# An antibody Fv at the helices and loop of a YebG family protein

The starting design is an antibody Fv set against a YebG family protein from Pseudomonas. Its heavy chain (HC) covers a helical face of the target and reaches a loop near the N terminus, which its light chain (LC) also grips.

Target: MAVEVLYRSSRDPECLMTNKADAEAHDRMLEVGENLATVFRHVLPSMSEENAETLGIFLSKRRSELVAAIKKDPSAILDLIKSDEAPGGSVVHLASAS

Starting design: VH: EVKLLESGPGLVQPSQTLSLTCTVSGFFVDFYQVSWVRQPPGKGLEWIAAINSYGMTLYNSALKSRLSINRDTSKSQVFLKMNSLQTEDTAIYFCTRPSPFLNHDYWGPGTMVTVSS VL: DIQMTQSPPSLSASLGDKVTITCQASQDISNYLAWYQQKPGKAPRQLIRYASSLSLGTPSRFSGSGSGRDFSFSISNVASEDIASYYCLQYYNGLTFGAGTKLEIK

Backbone model:
């Protein structure tokens, strides 16, 4: 019987992982996402907490791409949209008019 | 709007394999941990399995040998399989998702599974 | 395997009472404990997380306390809408529910 070591993400304690680096990366992602969610609701107080969480996590997971686009080419910000899968239960995209 | 919805066969016979699906909407299924919890009629809640945002799986140790949890992010679905069903596996099965920033969670309405010959 | 011993298994209270439910963990779980309410025929609803932090939408008459192994949950000024079963959940390692406490109103 091998010893199992699990790492707890302190910001998401139910989320246990077998790799310390992954748990640390998850915590960093959540910290960025939570701070973004706070900024969003400061600017838009009527934004639901659920939407702020989702958007914060979305951007946090893509923060390297966002920073690169901001520095180089603002139109590349839109590539975050094109490279992403839609959230569950989203409106099925009809053939988009281009 | 965050929603979770369980679906399954309703009635199954002993020794068969249970297949349950949790279909989610309003969030990316791989952003959050999703868990399955069951409740036999008139009894308490029992956690059975989880799949975390990174695809790692956790199982209730008493049931682990019979369980498999997977997901399909392109369909926004989480799947639970349970082999070698017994009448004691009769329960309402729920899927649930935590909310890391918001100090709460979301639950589906549950689906009833009856294991009877 | 972390066991959760919840007591009492049932309670009967009058409107306006204060009631208390306890859970004891088989090992130290820090403050990784939640309390759930389940009304008949409905999915559970989280009321408290981190032993004492009210979850979104939880009325302030609900409270929780404890850490380590011993935890309490209280309802002050019990109302008719509080008829439900209540469960503790440890999430320190895996997830384990207590056996539940059924609250009835006289």
């Amino acid at each position: 019987m091998a010893v199992e070591v699990l790492y707890r993400s302190s910001r998401d304690p139910e989320c246990l992982m077998t790799n310390k680096a992954d748990a640390e990366a998850h915590d960093r992602m959540l910290e960025v996402g939570e701070n973004l969610a706070t900024v969003f609701r400061h600017v838009l107080p009527s934004m639901s907490e659920e939407n702020a969480e989702t958007l914060g996590i979305f951007l946090s997971k893509r923060r390297s791409e966002l920073v690169a686009a901001i520095k180089k080419d603002p139109s590349a910000i839109l590539d975050l949209i094109k490279s992403d899968e839609a959230p569950g239960g989203s409106v099925v995209h009809l053939a988009s008019a281009s | 709007e965050v929603k979770l919805l369980e679906s399954g066969p309703g009635l199954v016979q002993p020794s068969q394999t249970l297949s349950l699906t949790c279909t989610v909407s309003g969030f990316f299924v791989d952003f959050y941990q999703v868990s399955w919890v069951r409740q036999p009629p008139g009894k308490g809640l029992e956690w059975i399995a989880a799949i975390n945002s990174y695809g790692m799986t956790l199982y209730n140790s008493a049931l682990k040998s019979r369980l498999s949890i997977n997901r399909d992010t392109s369909k926004s679905q989480v799947f639970l399989k349970m082999n070698s069903l017994q009448t004691e596996d009769t329960a309402i099965y729920f899927c649930t998702r935590p909310s890391p920033f918001l100090n709460h969670d979301y639950w589906g309405p549950g689906t009833m599974v009856t294991v009877s010959s | 395997d972390i066991q959760m011993t919840q007591s009492p298994p049932s309670l009967s209270a009058s409107l306006g009472d204060k009631v208390t439910i306890t859970c004891q963990a088989s090992q130290d779980i820090s403050n990784y404990l939640a309390w759930y309410q389940q009304k008949p025929g409905k999915a559970p609803r989280q009321l408290i997380r981190y032993a004492s932090s009210l979850s979104l939408g939880t009325p302030s008459r609900f409270s929780g306390s404890g850490s380590g192994r011993d935890f309490s949950f209280s309802i002050s000024n019990v109302a008719s809408e509080d008829i439900a079963s209540y469960y503790c959940l440890q999430y320190y390692n895996g997830l384990t529910f207590g056996a539940g406490t059924k609250l009835e109103i006289k």

Numbering runs sequentially along each chain, without an antibody scheme. HC F101 lies between target helices, among L30, G33, E34, A37, E53 and I57, while HC R97 and S99 make polar bonds to target E53. HC F28 and F31 rest against target F58, and LC tyrosines gather around R8, P13 and E14 of the target loop.

All structures and changes in binding described here are computed, and none has been measured.

## The helical face and its margins

The first design carries HC F31D and is predicted to bind more strongly than the start. In CDR-H1, the phenylalanine lies against target I57, F58 and K61. Aspartate gives up F58, keeps the other two and forms a salt bridge with target R62, while nearby HC backbone bonds rearrange toward target P87. A short acidic side chain seems to suit this basic end of the helix. The design becomes the current lead.

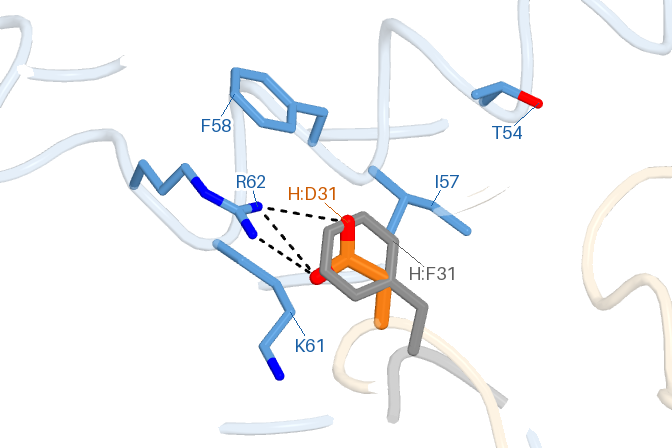
HC F31D beside target I57, F58, K61 and R62, with the old side chain in gray, the new one in orange and target residues in blue. Throughout, dashed lines are the polar contacts of just the one model drawn; the description keeps to bonds found in a majority of the models.

HC F101I, in CDR-H3, is expected to reduce affinity. Isoleucine still meets target G33, E34, E53 and I57, but it no longer reaches L30 or A37, and its backbone loses the hydrogen bond to E53. A side chain that branches so near the backbone may sit poorly between these helices. Phenylalanine stays.

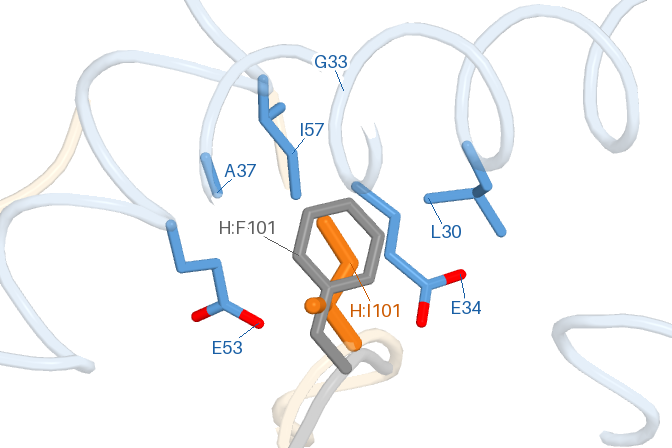
HC F101I among target L30, G33, E34, A37, E53 and I57.

With HC M56Q, the modelled interaction is about as strong as in the current lead. This CDR-H2 methionine leans on target M17 and T18. Glutamine leaves M17 and makes hydrogen bonds to target T18 and D22. Polar groups must shed water to form such bonds, which may be why the exchange brings no net gain. The edit is not kept.

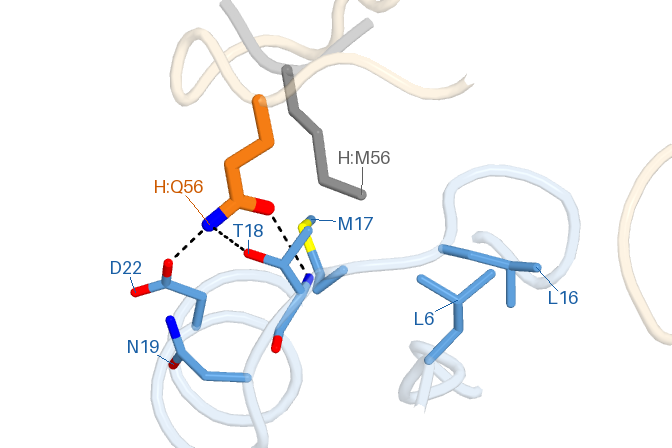
HC M56Q near target L16, M17, T18 and D22.

## CDR-H3 and the light-chain loops

The design with HC T57L+P100V scores far below the current lead. HC position 57 has no lasting contact with the target in either form. HC P100 touches target L30 and I57, whereas valine keeps L30, loses I57 and makes a backbone hydrogen bond to E53. The Fv shifts, and CDR-H1 loses its backbone bonds to target P87. Removing proline may loosen CDR-H3, but the effects of the two edits cannot be separated here. Both are dropped.

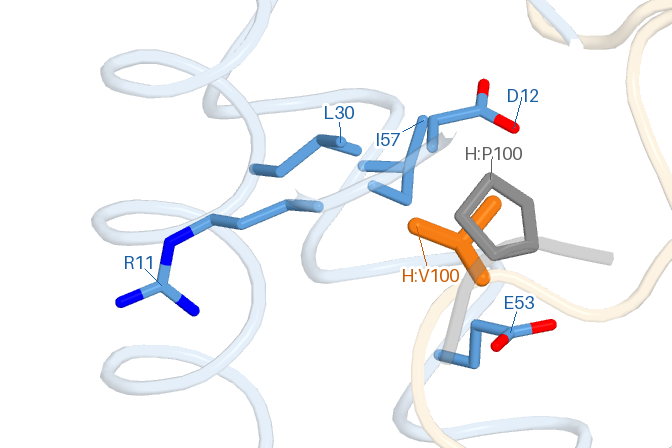
HC P100V with target D12, L30, E53 and I57.

LC Y50L is predicted to weaken binding. The CDR-L2 tyrosine rests on target P13, which leucine only grazes, and the salt bridge from LC R49 to target E14 also disappears. Aromatic faces often stack well on proline rings, so the flat surface probably matters here. The current lead keeps its tyrosine.

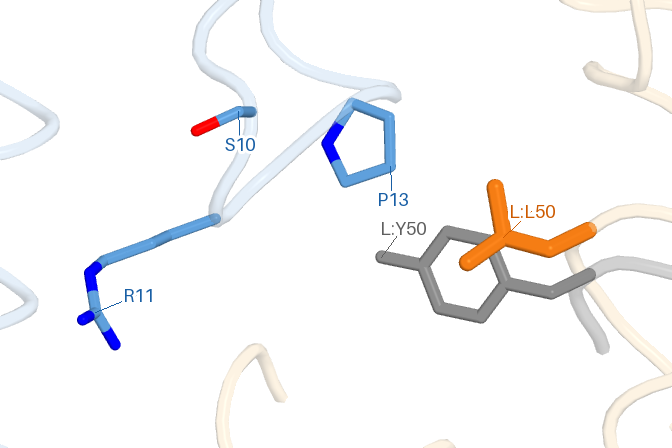
LC Y50L beside target S10, R11 and P13.

LC L95N leaves expected affinity essentially unchanged. At this CDR-L3 position, leucine and asparagine alike make only glancing contact with target E14. Neither neutral side chain appears to contribute much, and leucine remains.

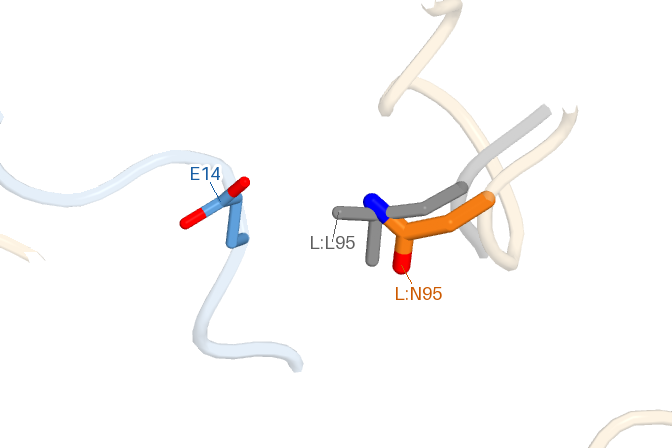
LC L95N next to target E14.

When HC P100T is the sole edit, the modelled interaction gets much weaker. Threonine keeps target I57, loses L30 and forms a hydrogen bond with E53. Other bonds appear nearby, but CDR-H1 gives up contacts with target E53, I57 and K61. Both designs lacking this proline fare badly despite a new bond to E53, suggesting that its ring holds the loop in a useful shape. Proline is retained.

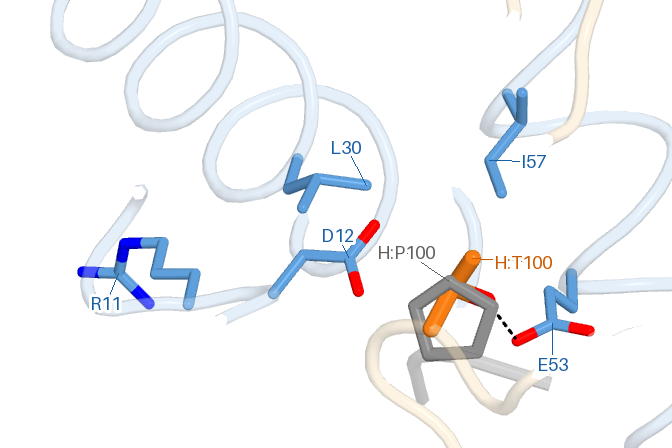
HC P100T with target D12, L30, E53 and I57.

## The edges of the interface

HC F28I + LC L95K is expected to enhance affinity. HC F28 spreads over target F58, E85, A86 and P87, and isoleucine keeps only F58. On the other side of the interface, LC K95 turns a marginal contact with target E14 into a salt bridge. HC S53 also gains a hydrogen bond to target K61, while HC V2 lets go of target E50. The new charge pair is a plausible source of the gain, though neither edit is made alone. Both pass into the current lead.

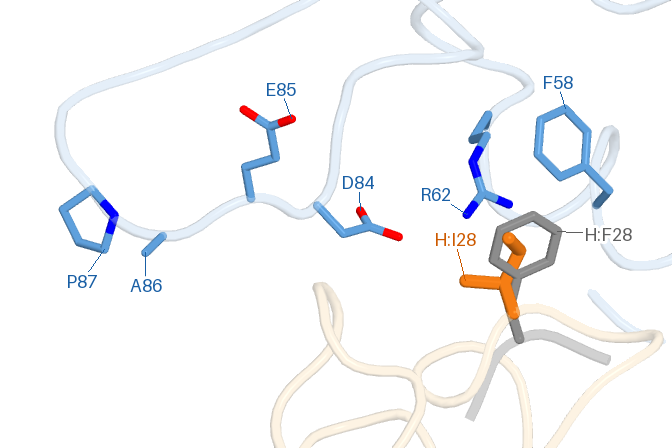
HC F28I beside target F58, E85, A86 and P87.

The HC H104R design scores level with the current lead. Histidine at this CDR-H3 position has no persistent partner, while arginine forms a salt bridge with target E50. The cost of desolvating and ordering a long side chain may cancel the attraction, so an added charge pair need not help. The edit is set aside.

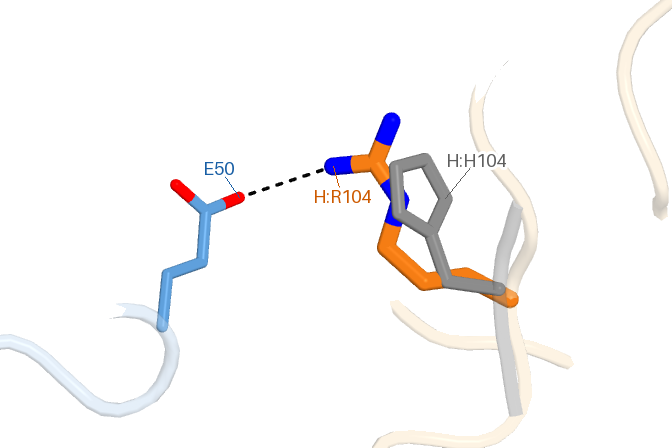
HC H104R next to target E50.

LC K95P is predicted to weaken binding sharply. The salt bridge to target E14 vanishes, and proline makes no stable contact in its place. This supports a role for the positive charge, although proline could also distort CDR-L3, so the whole loss cannot be assigned to the bridge. Lysine stays.

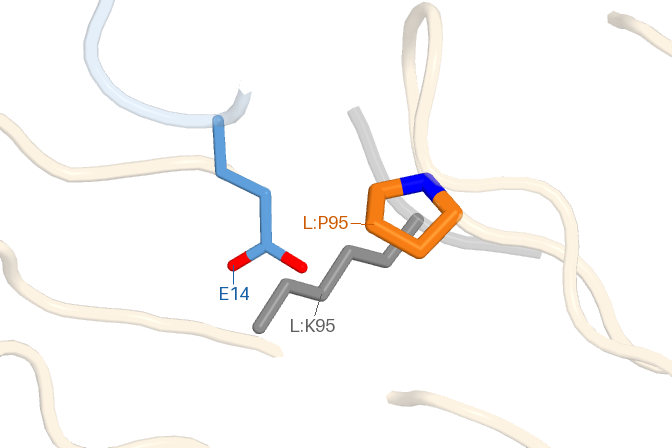
LC K95P next to target E14.

## The groove between the helices

With HC F101R, the modelled interaction gets weaker. Arginine preserves contact with target E34 and E53, including the backbone bond to E53, but loses L30, G33 and I57 as the Fv moves. Despite the glutamates around it, this groove seems to call for nonpolar bulk. The edit is discarded.

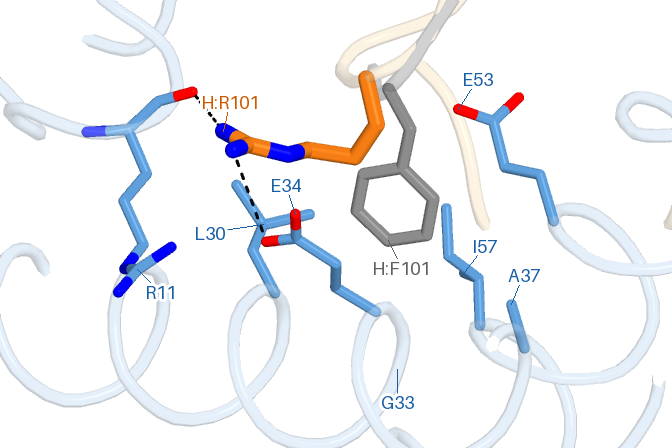
HC F101R among target L30, G33, E34, E53 and I57.

HC F101L makes little difference to predicted binding. Leucine reproduces the phenylalanine's contacts with target L30, G33, E34, E53 and I57, along with the backbone bond. An aromatic ring therefore looks dispensable. Leucine branches one carbon farther out than isoleucine, and the contrast between them points to shape as well as hydrophobicity. The current lead continues with phenylalanine.

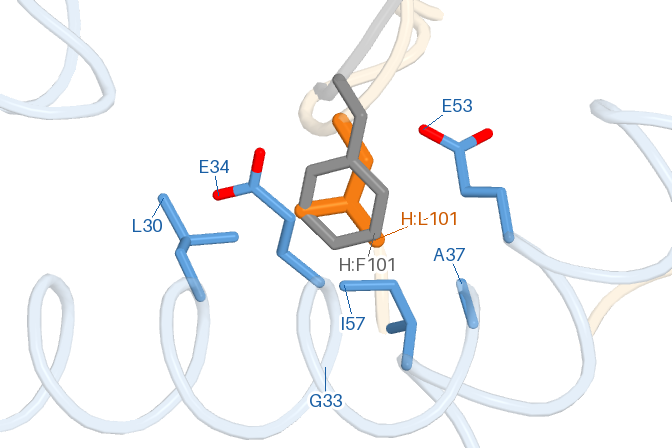
HC F101L among target L30, G33, E34, E53 and I57.

## The N-terminal loop

LC Y32Q+Y92T is expected to reduce affinity greatly. Both tyrosines lie against target R8. Afterward, LC Q32 still touches target P13 and LC T92 keeps the backbone hydrogen bond to R8, but neither packs against the arginine. Aromatic rings can interact favorably with its flat, charged group, and losing them may explain the decline, though each edit's share is unknown. Neither is carried forward.

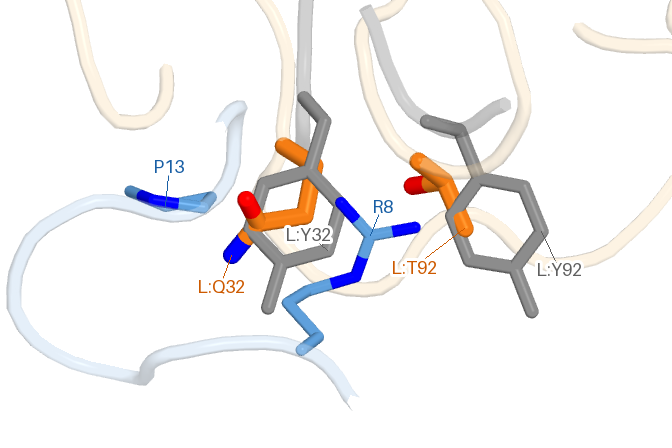
LC Y32Q+Y92T around target R8 and P13.

HC Q33R is predicted to strengthen binding. The CDR-H1 glutamine merely brushes target E14, whereas arginine lies along it and forms salt bridges with both D12 and E14. The Fv settles into a different position, with LC K95 now also packed against target E14. A long cation that can span two carboxylates appears well matched to this acidic stretch. This design becomes the current lead.

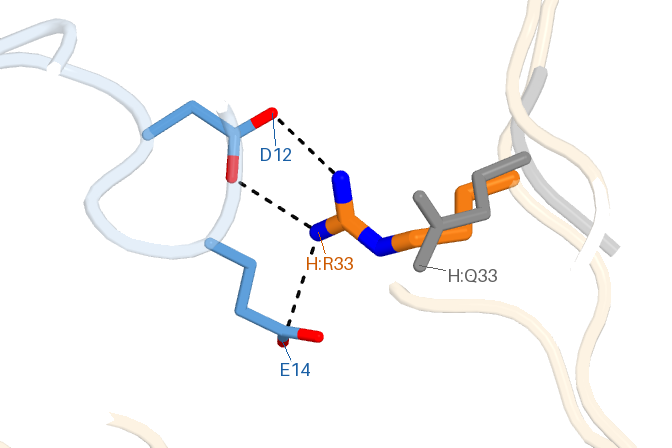
HC Q33R beside target D12 and E14.

## The basic end of the helix

The design with HC D31E scores far below the current lead. Glutamate keeps the salt bridge to target R62 but trades packing against K61 for a backbone hydrogen bond. The Fv shifts, parting HC I28 from target F58 and HC S53 from target K61, and new contacts with target E49 do not make up the difference. Since the charge is the same, the likely problem is that one extra methylene disturbs the surrounding fit. Aspartate stays.

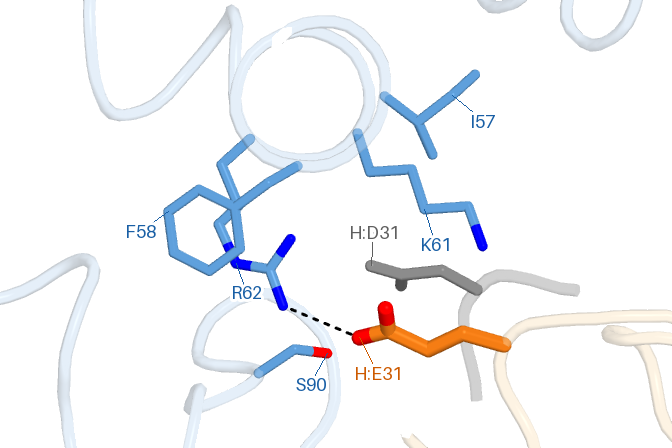
HC D31E near target I57, F58, K61 and R62.

For HC D31F+L102T, the prediction is weaker binding. The restored phenylalanine touches target T54, I57, F58 and K61 but cannot form aspartate's bridge to R62. In CDR-H3, threonine keeps leucine's contact with target E49 and loses E53. The Fv moves, and HC I28 again leaves target F58. The result agrees with the earlier preference for aspartate, although the second edit may contribute. Neither is kept.

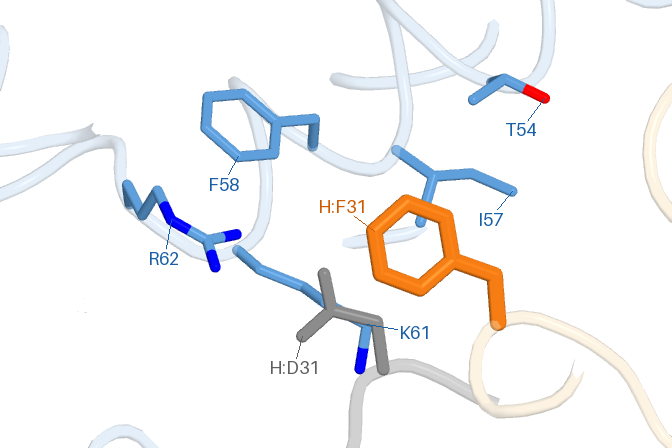
HC D31F near target T54, I57, F58, K61 and R62.

## CDR-L1 and CDR-H1 at the target loop

LC Y32I is expected to reduce affinity. Isoleucine touches target R8 and P13 just as tyrosine does, so the local contacts do not explain the result. The Fv does shift, losing the bond from HC V2 to target E50 and the contact between HC P100 and target I57. The ring may help set its orientation, and tyrosine remains.

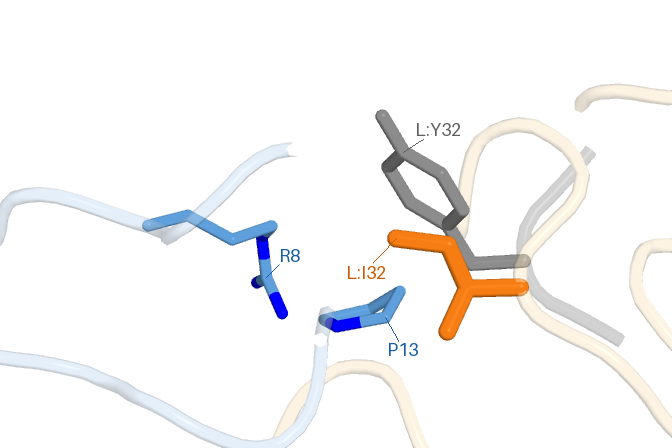
LC Y32I beside target R8 and P13.

With HC R33G, the modelled interaction becomes far weaker. Glycine has no side chain to replace the bridges to target D12 and E14. The Fv changes position, and HC Y106 loses its hydrogen bond to target E50. Added loop flexibility may play a part, but the order of arginine, glutamine and glycine suggests that reach and positive charge matter here. Arginine is retained.

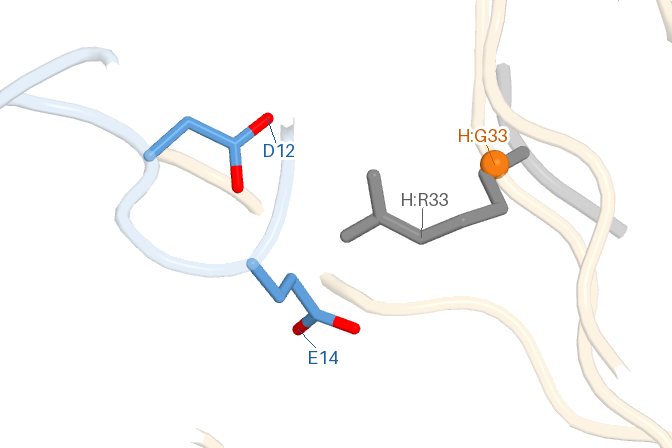
HC R33G beside target D12 and E14.

## The interface as a whole

The best design carries HC F28I+D31 and R33 in CDR-H1 and K95 in CDR-L3, so its edits from the start are HC F28I+F31D+Q33R + LC L95K. It is predicted to bind far more strongly than the starting design, and its interface is modelled with confidence.

Final design: VH: EVKLLESGPGLVQPSQTLSLTCTVSGFIVDDYRVSWVRQPPGKGLEWIAAINSYGMTLYNSALKSRLSINRDTSKSQVFLKMNSLQTEDTAIYFCTRPSPFLNHDYWGPGTMVTVSS VL: DIQMTQSPPSLSASLGDKVTITCQASQDISNYLAWYQQKPGKAPRQLIRYASSLSLGTPSRFSGSGSGRDFSFSISNVASEDIASYYCLQYYNGKTFGAGTKLEIK

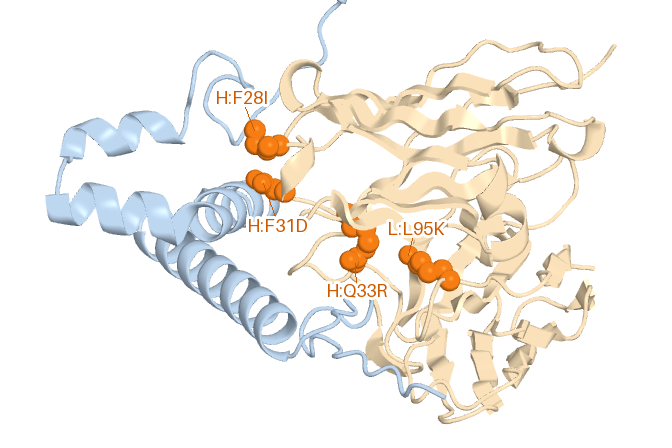
The whole final complex, with the target in pale blue, the binder in pale orange and the side chains that differ from the start as orange spheres.

The predictions favor a nonpolar anchor flanked by well-placed charges. The groove around target L30 and I57 takes phenylalanine or leucine at HC 101, preceded by proline at HC 100. Target D12 and E14 favor arginine at HC 33, with lysine at LC 95 probably adding support at E14. Target K61 and R62 favor the short aspartate at HC 31. Around target R8 and P13, the preference is for tyrosines at LC 32 and 50, and possibly at LC 92, which is changed only as part of a pair.

The same predictions argue against isoleucine or arginine in the groove, replacing the CDR-H3 proline, lengthening the acid at HC 31, shrinking the LC tyrosines and removing either cation facing target E14. Extra polar bonds from HC 56 or 104 bring no computed benefit. On this target, a new bond seems to help only when the side chain making it also fits its surroundings.